Scientist: The target is the TRUD domain of tRNA pseudouridine synthase D from Aeromonas salmonicida, and the site is a mostly helical surface with adjoining loops.

The target sequence is: GVPNYYGEQRFGRGGNNLEAAKAMFAGKRIKDRNKRSLYLSAARSMLFNAIVSARIEQGLAHQLLAGDCVMLKGSHSIFSEEVLTPELAARLASGDVQLTASLWGRGRLASQGAAAEFEQAVLAPYAEWCDGLEKAGLDQDRRPLLL

The starting nanobody is: QVQLVETGGGLVQPGGSLRLSCTASGFDVHKSPMRWVRQAPGKGLEWLSGILWHRGEKVYADSVKGRFTISRDNAKNTLYLQMNSLQPDDTAVYFCAALIVTVLEFGVPLEMKLYWGQGTQVTVSS

A model of the two together, with the target as the first chain:
Amino acid sequence: GVPNYYGEQRFGRGGNNLEAAKAMFAGKRIKDRNKRSLYLSAARSMLFNAIVSARIEQGLAHQLLAGDCVMLKGSHSIFSEEVLTPELAARLASGDVQLTASLWGRGRLASQGAAAEFEQAVLAPYAEWCDGLEKAGLDQDRRPLLL
Amino acid sequence: QVQLVETGGGLVQPGGSLRLSCTASGFDVHKSPMRWVRQAPGKGLEWLSGILWHRGEKVYADSVKGRFTISRDNAKNTLYLQMNSLQPDDTAVYFCAALIVTVLEFGVPLEMKLYWGQGTQVTVSS
């Protein structure tokens, strides 16, 4: 599988949706509801891409962490387990489940333990953006790590 | 420069309690996930507990759940592990650790590094 990045079109010409999102989270009021929605989407997508990149950099693109939130192939059904088991690792290897990363929002992060630590470490430099996404009413969700 | 210094280890009788401290410098403890890990003689590393930056969520290994409590004091930039009902098999060197990510630009990680303290010895014996 290949990394399931959001592409450049999500971030606007030259990344201008991300610059607008940065200004919005710093306090700039965005009156246009459609633009505000685009900026929120761009920010959320960038945070997901950061988690994907970090997993690849650490050699974890195909390797299960304790507490990883996995998604059943062909559905949106998710679960996580605190303890790695040979059964879960075999399901990952066979493609029956796939690794996910957070689409940030309010509510409980679906990953646990080491996986939750990893995701939160990646997003720590963007805590203001995470807060902004939550205040905007977006909910925690999951997206497959690889295609 | 990131540094972590553990203190509070020592000798304690079975059933006793001990509080470990981990003082951080070079980053704020409330802005990174932090964890406690131990290594018993002749054994590998065992993750015990973590505290996440978002909402301060606390997580525990089943082996210590109910006996150990992780906490932090942001003003003192210090992480704690309160250990109760200690038994001989809790004897180990205890380490705190922090996973710190530096990013360069939007979504581009510059560096992800796990920082460790030197460890503090806990011995549970009659």
């Amino acid at each position: 599988g290949v990394p399931n990045y959001y592409g450049e079109q999500r971030f606007g010409r030259g990344g201008n949706n991300l610059e607008a999102a940065k200004a919005m989270f710093a306090g700039k009021r965005i009156k246009d509801r459609n633009k505000r929605s685009l900026y929120l989407s761009a920010a959320r997508s960038m945070l997901f891409n950061a988690i994907v990149s970090a997993r690849i950099e650490q050699g974890l693109a195909h390797q299960l962490l304790a507490g990883d939130c996995v998604m059943l192939k062909g559905s949106h059904s998710i679960f996580s387990e605190e303890v790695l088991t040979p059964e879960l690792a075999a399901r990952l290897a066979s493609g029956d489940v796939q690794l996910t990363a957070s689409l940030w929002g309010r509510g409980r992060l679906a990953s646990q333990g080491a996986a939750a630590e990893f995701e939160q470490a990646v997003l720590a430099p963007y805590a203001e953006w995470c807060d902004g996404l939550e205040k905007a009413g977006l909910d925690q969700d999951r997206r497959p790590l690889l295609l | 420069q990131v540094q972590l210094v553990e203190t509070g280890g020592g000798l304690v009788q079975p059933g006793g309690s001990l509080r470990l401290s981990c003082t951080a410098s070079g980053f704020d403890v409330h802005k990174s996930p932090m964890r406690w890990v131990r290594q018993a003689p002749g054994k590998g590393l065992e993750w015990l507990s973590g505290i996440l930056w978002h909402r301060g969520e606390k997580v525990y290994a089943d082996s210590v759940k109910g006996r150990f409590t992780i906490s932090r004091d942001n003003a003192k930039n210090t992480l704690y592990l309160q250990m109760n009902s200690l038994q001989p098999d809790d004897t180990a060197v205890y380490f705190c650790a922090a996973l710190i990510v530096t990013v360069l630009e939007f979504g581009v990680p510059l560096e992800m590094k796990l920082y460790w303290g030197q460890g503090t010895q806990v011995t549970v014996s009659s």

Numbering runs sequentially along each chain, without an antibody scheme.

Colleague: All structures and effects on binding here are computational predictions, not measurements.

Scientist: Binder Glu57, in CDR2, has no stable target contact. Does the Glu57→Gln variant bind more tightly than the start?

Colleague: No, just as tightly, by prediction. Glutamine finds no lasting partner either, so the start remains the running best.

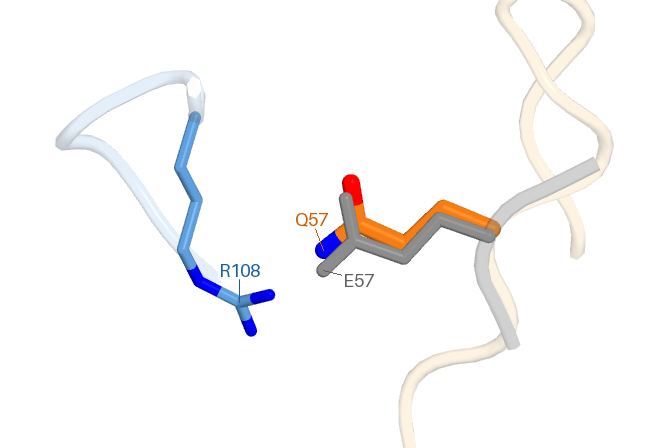
Glu57→Gln near target Arg108, with the old side chain gray, the new one orange and target residues blue. Only one of the repeated predictions is pictured each time, with dashes for its possible hydrogen bonds; the description keeps to bonds found in a majority of the models.

Scientist: Arg35 in CDR1 lies against target Glu117 and forms a salt bridge with it. What happens with Arg35→Leu?

Colleague: Predicted binding gets far weaker, with no reliable placement of the binder. Leucine cannot pair with a carboxylate, which probably explains it.

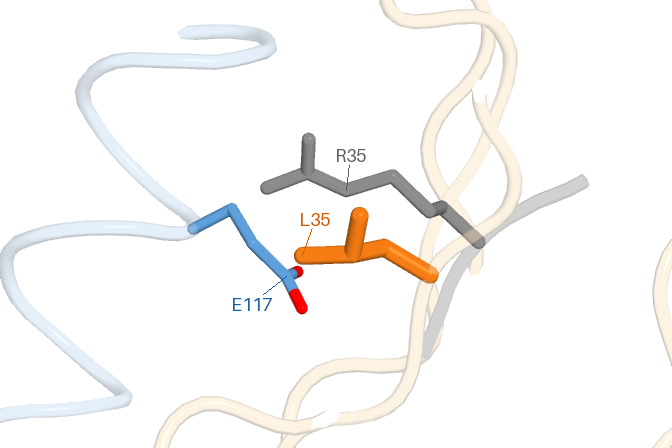
Arg35→Leu beside target Glu117.

Scientist: Val103 in CDR3 rests on target Pro125 and Tyr126. Does Val103→Tyr make a weaker binder?

Colleague: Yes, weaker in the prediction. The binding arrangement becomes uncertain; tyrosine may be too bulky here.

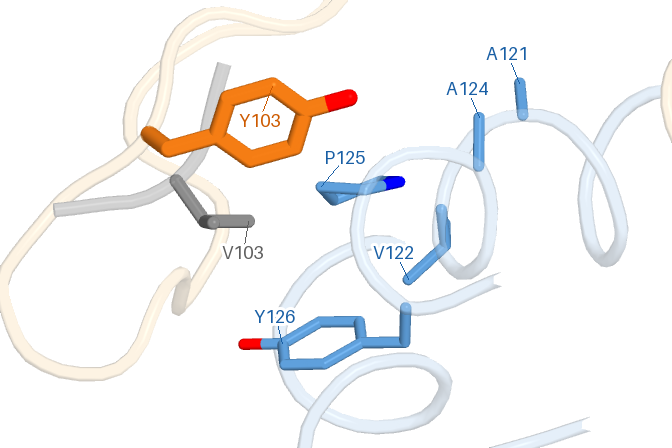
Val103→Tyr near target Pro125 and Tyr126.

Scientist: Does Val103→Pro, at that same contact, bind more tightly?

Colleague: No, the modelled binding is similar, so valine stays. Proline keeps both contacts, suggesting that a compact nonpolar side chain fits.

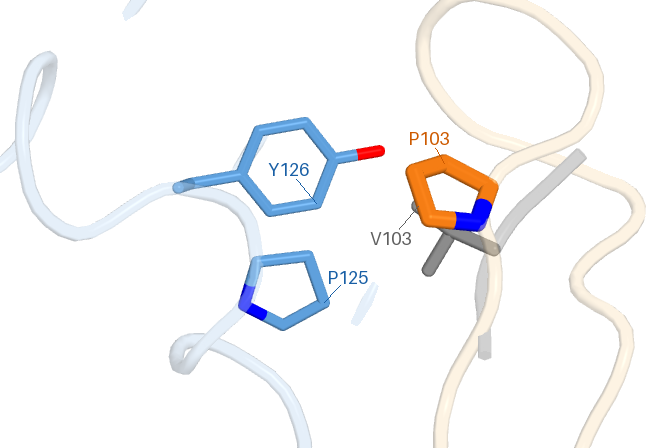
Val103→Pro beside target Pro125 and Tyr126.

Scientist: Leu99 in CDR3 touches target Ala121. What happens with Leu99→Ile?

Colleague: Predicted binding improves, making this the running best. Isoleucine still touches Ala121, while binder Val59 gains target Gly113 and binder Pro33 loses target Glu117. Branching nearer the backbone may seat the loop better.

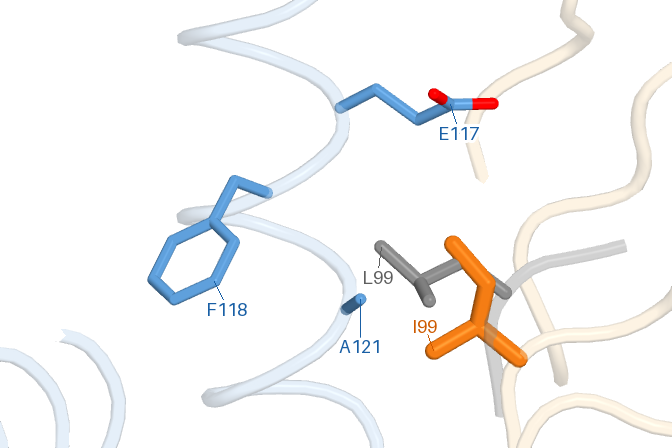
Leu99→Ile near target Glu117, Phe118 and Ala121.

Scientist: Trp53 in CDR2 hydrogen-bonds to target Gln120's backbone and covers target Leu123, Ala124, Ala127 and Cys130. Does Trp53→Met weaken binding?

Colleague: Yes, greatly, by prediction, and no dependable pose emerges. Methionine lacks the broad ring and its hydrogen-bond donor, which this patch probably needs.

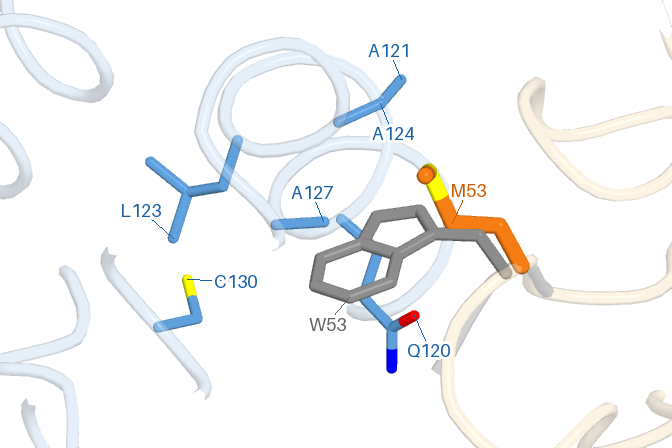
Trp53→Met laid onto the earlier design's pose, near target Gln120, Leu123 and Ala127.

Scientist: His54 in CDR2 touches target Trp104 and hydrogen-bonds to target Gln120 and Glu134; binder Val103 covers target Pro125 and Tyr126. Does His54→Trp/Val103→Ala bind more tightly?

Colleague: No, less tightly, as modelled. Tryptophan keeps histidine's partners and adds target Cys130 and Asp131, but alanine loses Pro125, and binder Phe106 loses target Trp129. Either edit could be responsible.

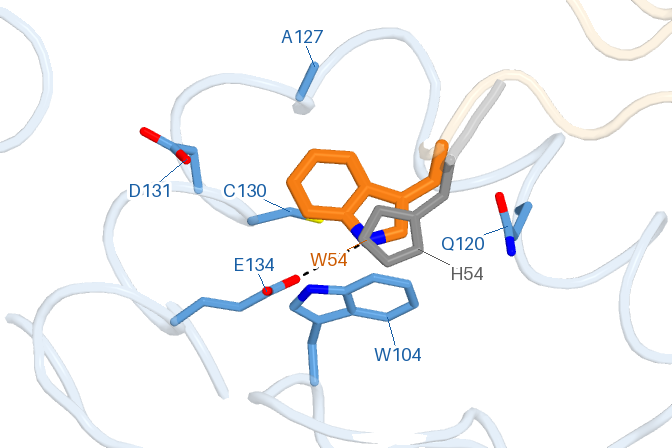
His54→Trp among target Trp104, Gln120, Asp131 and Glu134.

Scientist: Met34 in CDR1 grazes target Glu117, and Leu110 in CDR3 rests on target Ala50. What happens with Met34→Asp/Leu110→Arg?

Colleague: Computed binding gets far weaker. Aspartate still grazes Glu117, arginine only brushes target Glu57, and binder Trp47 loses its hydrogen bond to Glu117. Either new charge might disrupt nonpolar packing.

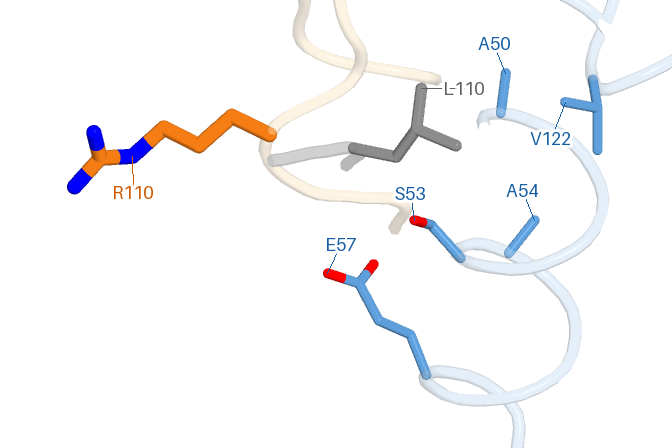
Leu110→Arg near target Ala50 and Glu57.

Scientist: Val59 in CDR2 touches target Gly113. Does Val59→Thr make a weaker binder?

Colleague: Not weaker, just equivalent in the prediction, so valine stays. The Gly113 contact fades, perhaps offset by binder Pro33 meeting target Glu117 and Gln120.

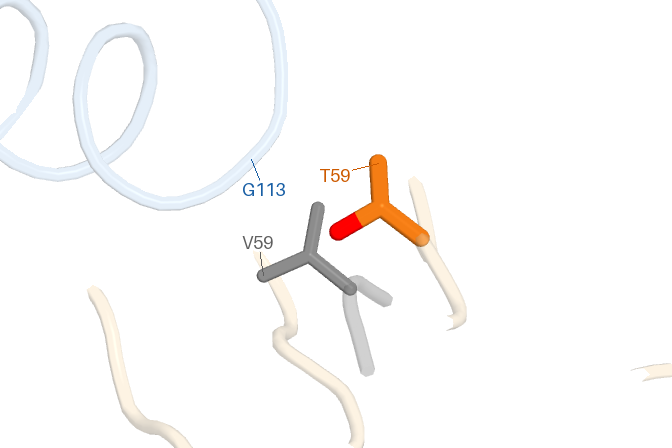
Val59→Thr beside target Gly113.

Scientist: Pro33 in CDR1 sits on target Ala121. Does Pro33→Val bind more tightly than the running best?

Colleague: Yes, more tightly by prediction, and it is carried forward with Ile99. Valine reaches target Glu117 and Gln120 as well as Ala121, probably covering the helix more fully.

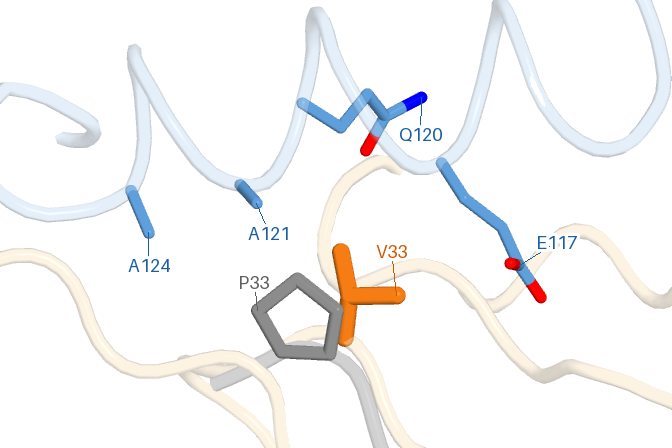
Pro33→Val near target Glu117, Gln120 and Ala121.

Scientist: Binder Arg35 pairs with target Glu117, while Phe106 in CDR3 nestles among target Leu18, Glu19, Lys22, Met46 and Trp129. What happens with Arg35→Phe/Phe106→Trp?

Colleague: Expected binding falls sharply, leaving the pose uncertain. Losing the salt bridge could suffice, as Arg35→Leu suggests, so tryptophan's own effect is unknown.

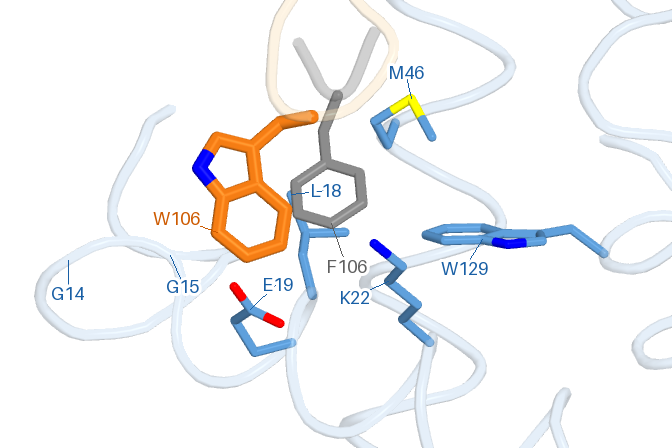
Phe106→Trp among target Leu18, Met46 and Trp129.

Scientist: Leu52 in CDR2 lies along target Ala116, Glu117 and Gln120. Does Leu52→Gly weaken binding?

Colleague: No, it is predicted to be equivalent, and leucine stays. Glycine only skims Gln120, and binder His54 and Arg55 lose their bonds to target Glu134. New contacts, including a salt bridge from binder Glu57 to target Arg108, may compensate.

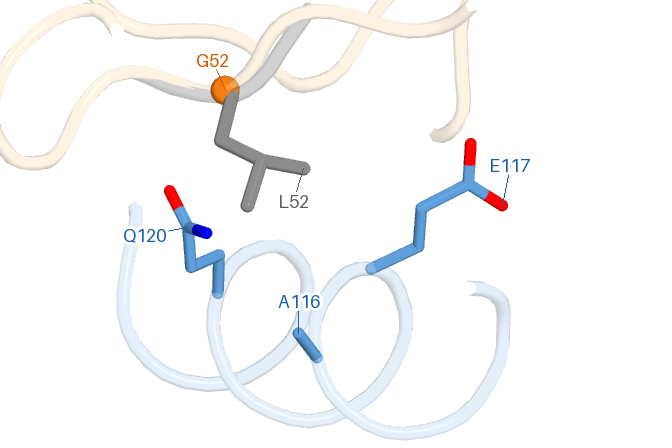
Leu52→Gly near target Ala116, Glu117 and Gln120.

Scientist: In CDR3, Ile99 touches target Ala121, and Gly107's backbone hydrogen-bonds to target Tyr126. Does Ile99→Glu/Gly107→Pro bind more tightly?

Colleague: No, far less tightly in the prediction, without a trustworthy pose. Glutamate brings charge to a nonpolar contact, and proline restricts the backbone and removes its amide hydrogen. Either could hurt.

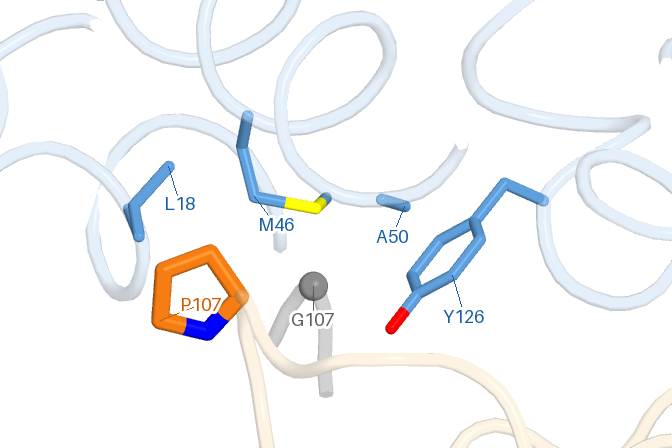
Gly107→Pro laid onto the earlier design's pose, near target Leu18, Met46, Ala50 and Tyr126.

Scientist: Binder Trp53 spans the target patch from Gln120 to Cys130, and binder Phe106 the one around Leu18 and Trp129. What happens with Trp53→Tyr/Phe106→Met?

Colleague: Modelled binding gets far weaker, and the binder cannot be placed reliably. That fits a need for tryptophan at 53, though both edits may contribute.

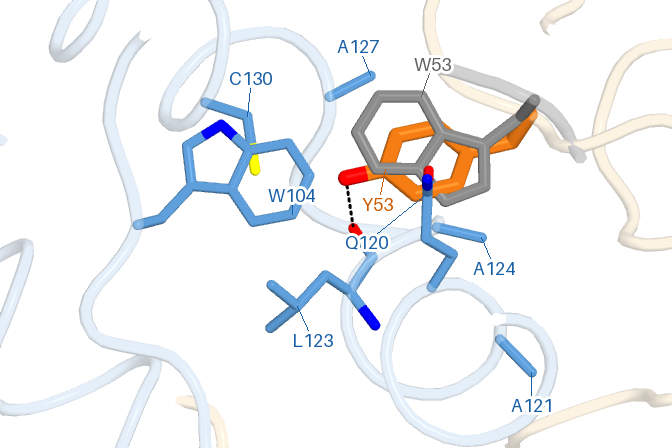
Trp53→Tyr near target Gln120, Leu123, Ala127 and Cys130.

Scientist: Gly50 in CDR2 scarcely reaches target Glu117. Does Gly50→Gln make a weaker binder?

Colleague: Yes, a far weaker one, as computed. Glutamine presses against Glu117, binder Trp47 loses its hydrogen bond there, and binder Leu52 and Val59 lose contacts nearby. The added side chain probably crowds this spot.

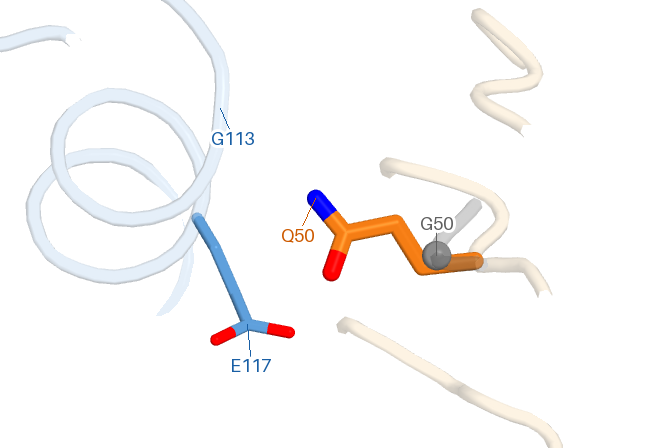
Gly50→Gln near target Gly113 and Glu117.

Scientist: Binder His54 still meets target Trp104, Gln120 and Glu134. Does His54→Leu bind more tightly?

Colleague: No, far less tightly by prediction, with no convincing pose. Unlike histidine or tryptophan, leucine's side chain cannot hydrogen-bond to Glu134, a plausible cause.

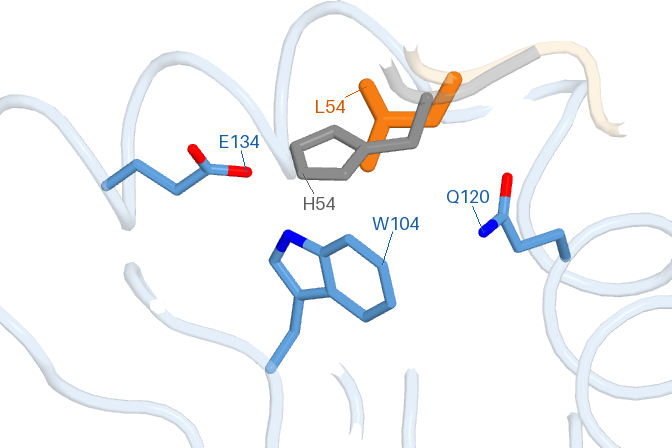
His54→Leu near target Trp104, Gln120 and Glu134.

Scientist: Lys31 in CDR1 brushes target Ala124. What happens with Lys31→Phe?

Colleague: Nothing really; predicted binding is roughly unchanged, and lysine stays. Phenylalanine reaches target Ala127, but that contact apparently adds little.

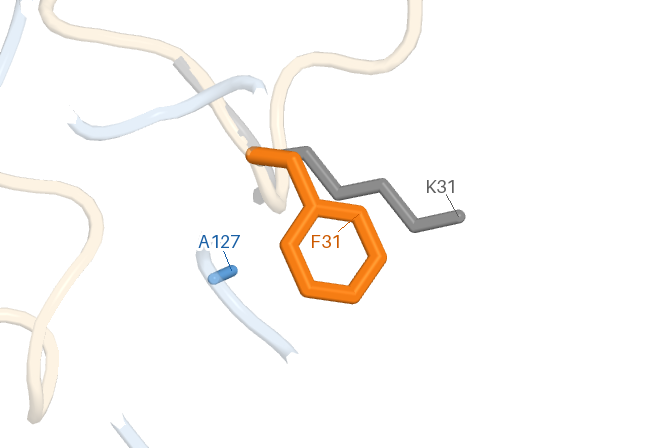
Lys31→Phe beside target Ala127.

Scientist: Neither Val29 in CDR1 nor Leu114 in CDR3 consistently touches the target. Does Val29→Phe/Leu114→Ile make a weaker binder?

Colleague: Not weaker; stronger, in fact, by prediction, so both edits are kept. Neither new residue makes a stable target contact, although binder Val101 gains target Val122. The contacts don't clearly explain the gain, and neither edit can be credited alone.

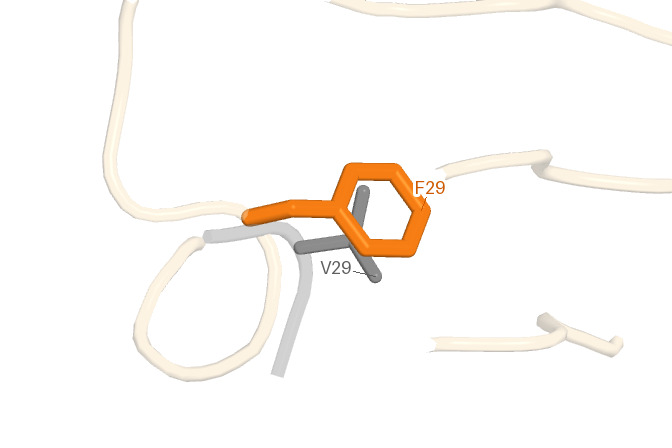
Val29→Phe, with no target residue close enough to be drawn.

Scientist: Which design ranks best overall?

Colleague: The one carrying Val29→Phe/Pro33→Val/Leu99→Ile/Leu114→Ile, which has a confidently modelled interface and is predicted to bind far better than the start.

Its sequence is: QVQLVETGGGLVQPGGSLRLSCTASGFDFHKSVMRWVRQAPGKGLEWLSGILWHRGEKVYADSVKGRFTISRDNAKNTLYLQMNSLQPDDTAVYFCAAIIVTVLEFGVPLEMKIYWGQGTQVTVSS

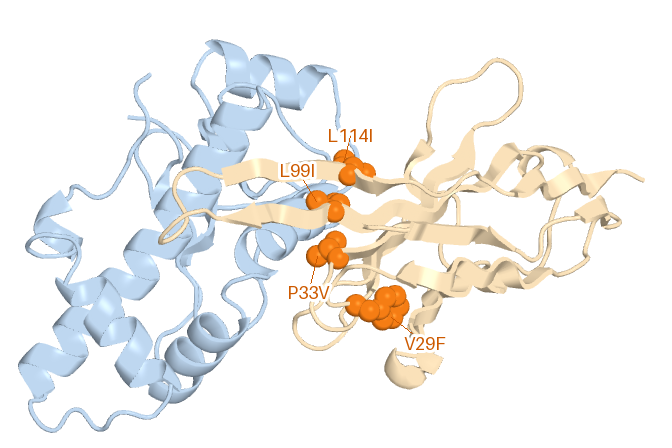
The whole final complex, target pale blue and binder pale orange, with side chains that differ from the start as orange spheres.

Scientist: What does this target want from a binder?

Colleague: The predictions favor polar partners for two target glutamates. Glu117 takes a salt bridge from binder Arg35 and a hydrogen bond from framework Trp47, with binder Gly50 apparently leaving room. Glu134 pairs with binder His54 and Arg55, although the Leu52→Gly variant manages without those bonds.

They also favor the broad ring of binder Trp53 across target Gln120 to Cys130, and branched nonpolar Val33 and Ile99 against target Ala121. In CDR3, valine or proline at 103 suits target Pro125 and Tyr126. Binder Phe106 covers target Leu18 and Trp129, and binder Gly107 bonds to Tyr126, though neither is varied alone. Binder Phe29 and Ile114 are favored as a pair, while positions 31, 52, 57 and 59 tolerate the edits tried.

On the binder, the predictions argue against losing the charge at 35, replacing tryptophan at 53, putting leucine at 54, or adding bulk at 50 or 103. Paired edits also suggest caution about introducing charge at 34, 99 or 110.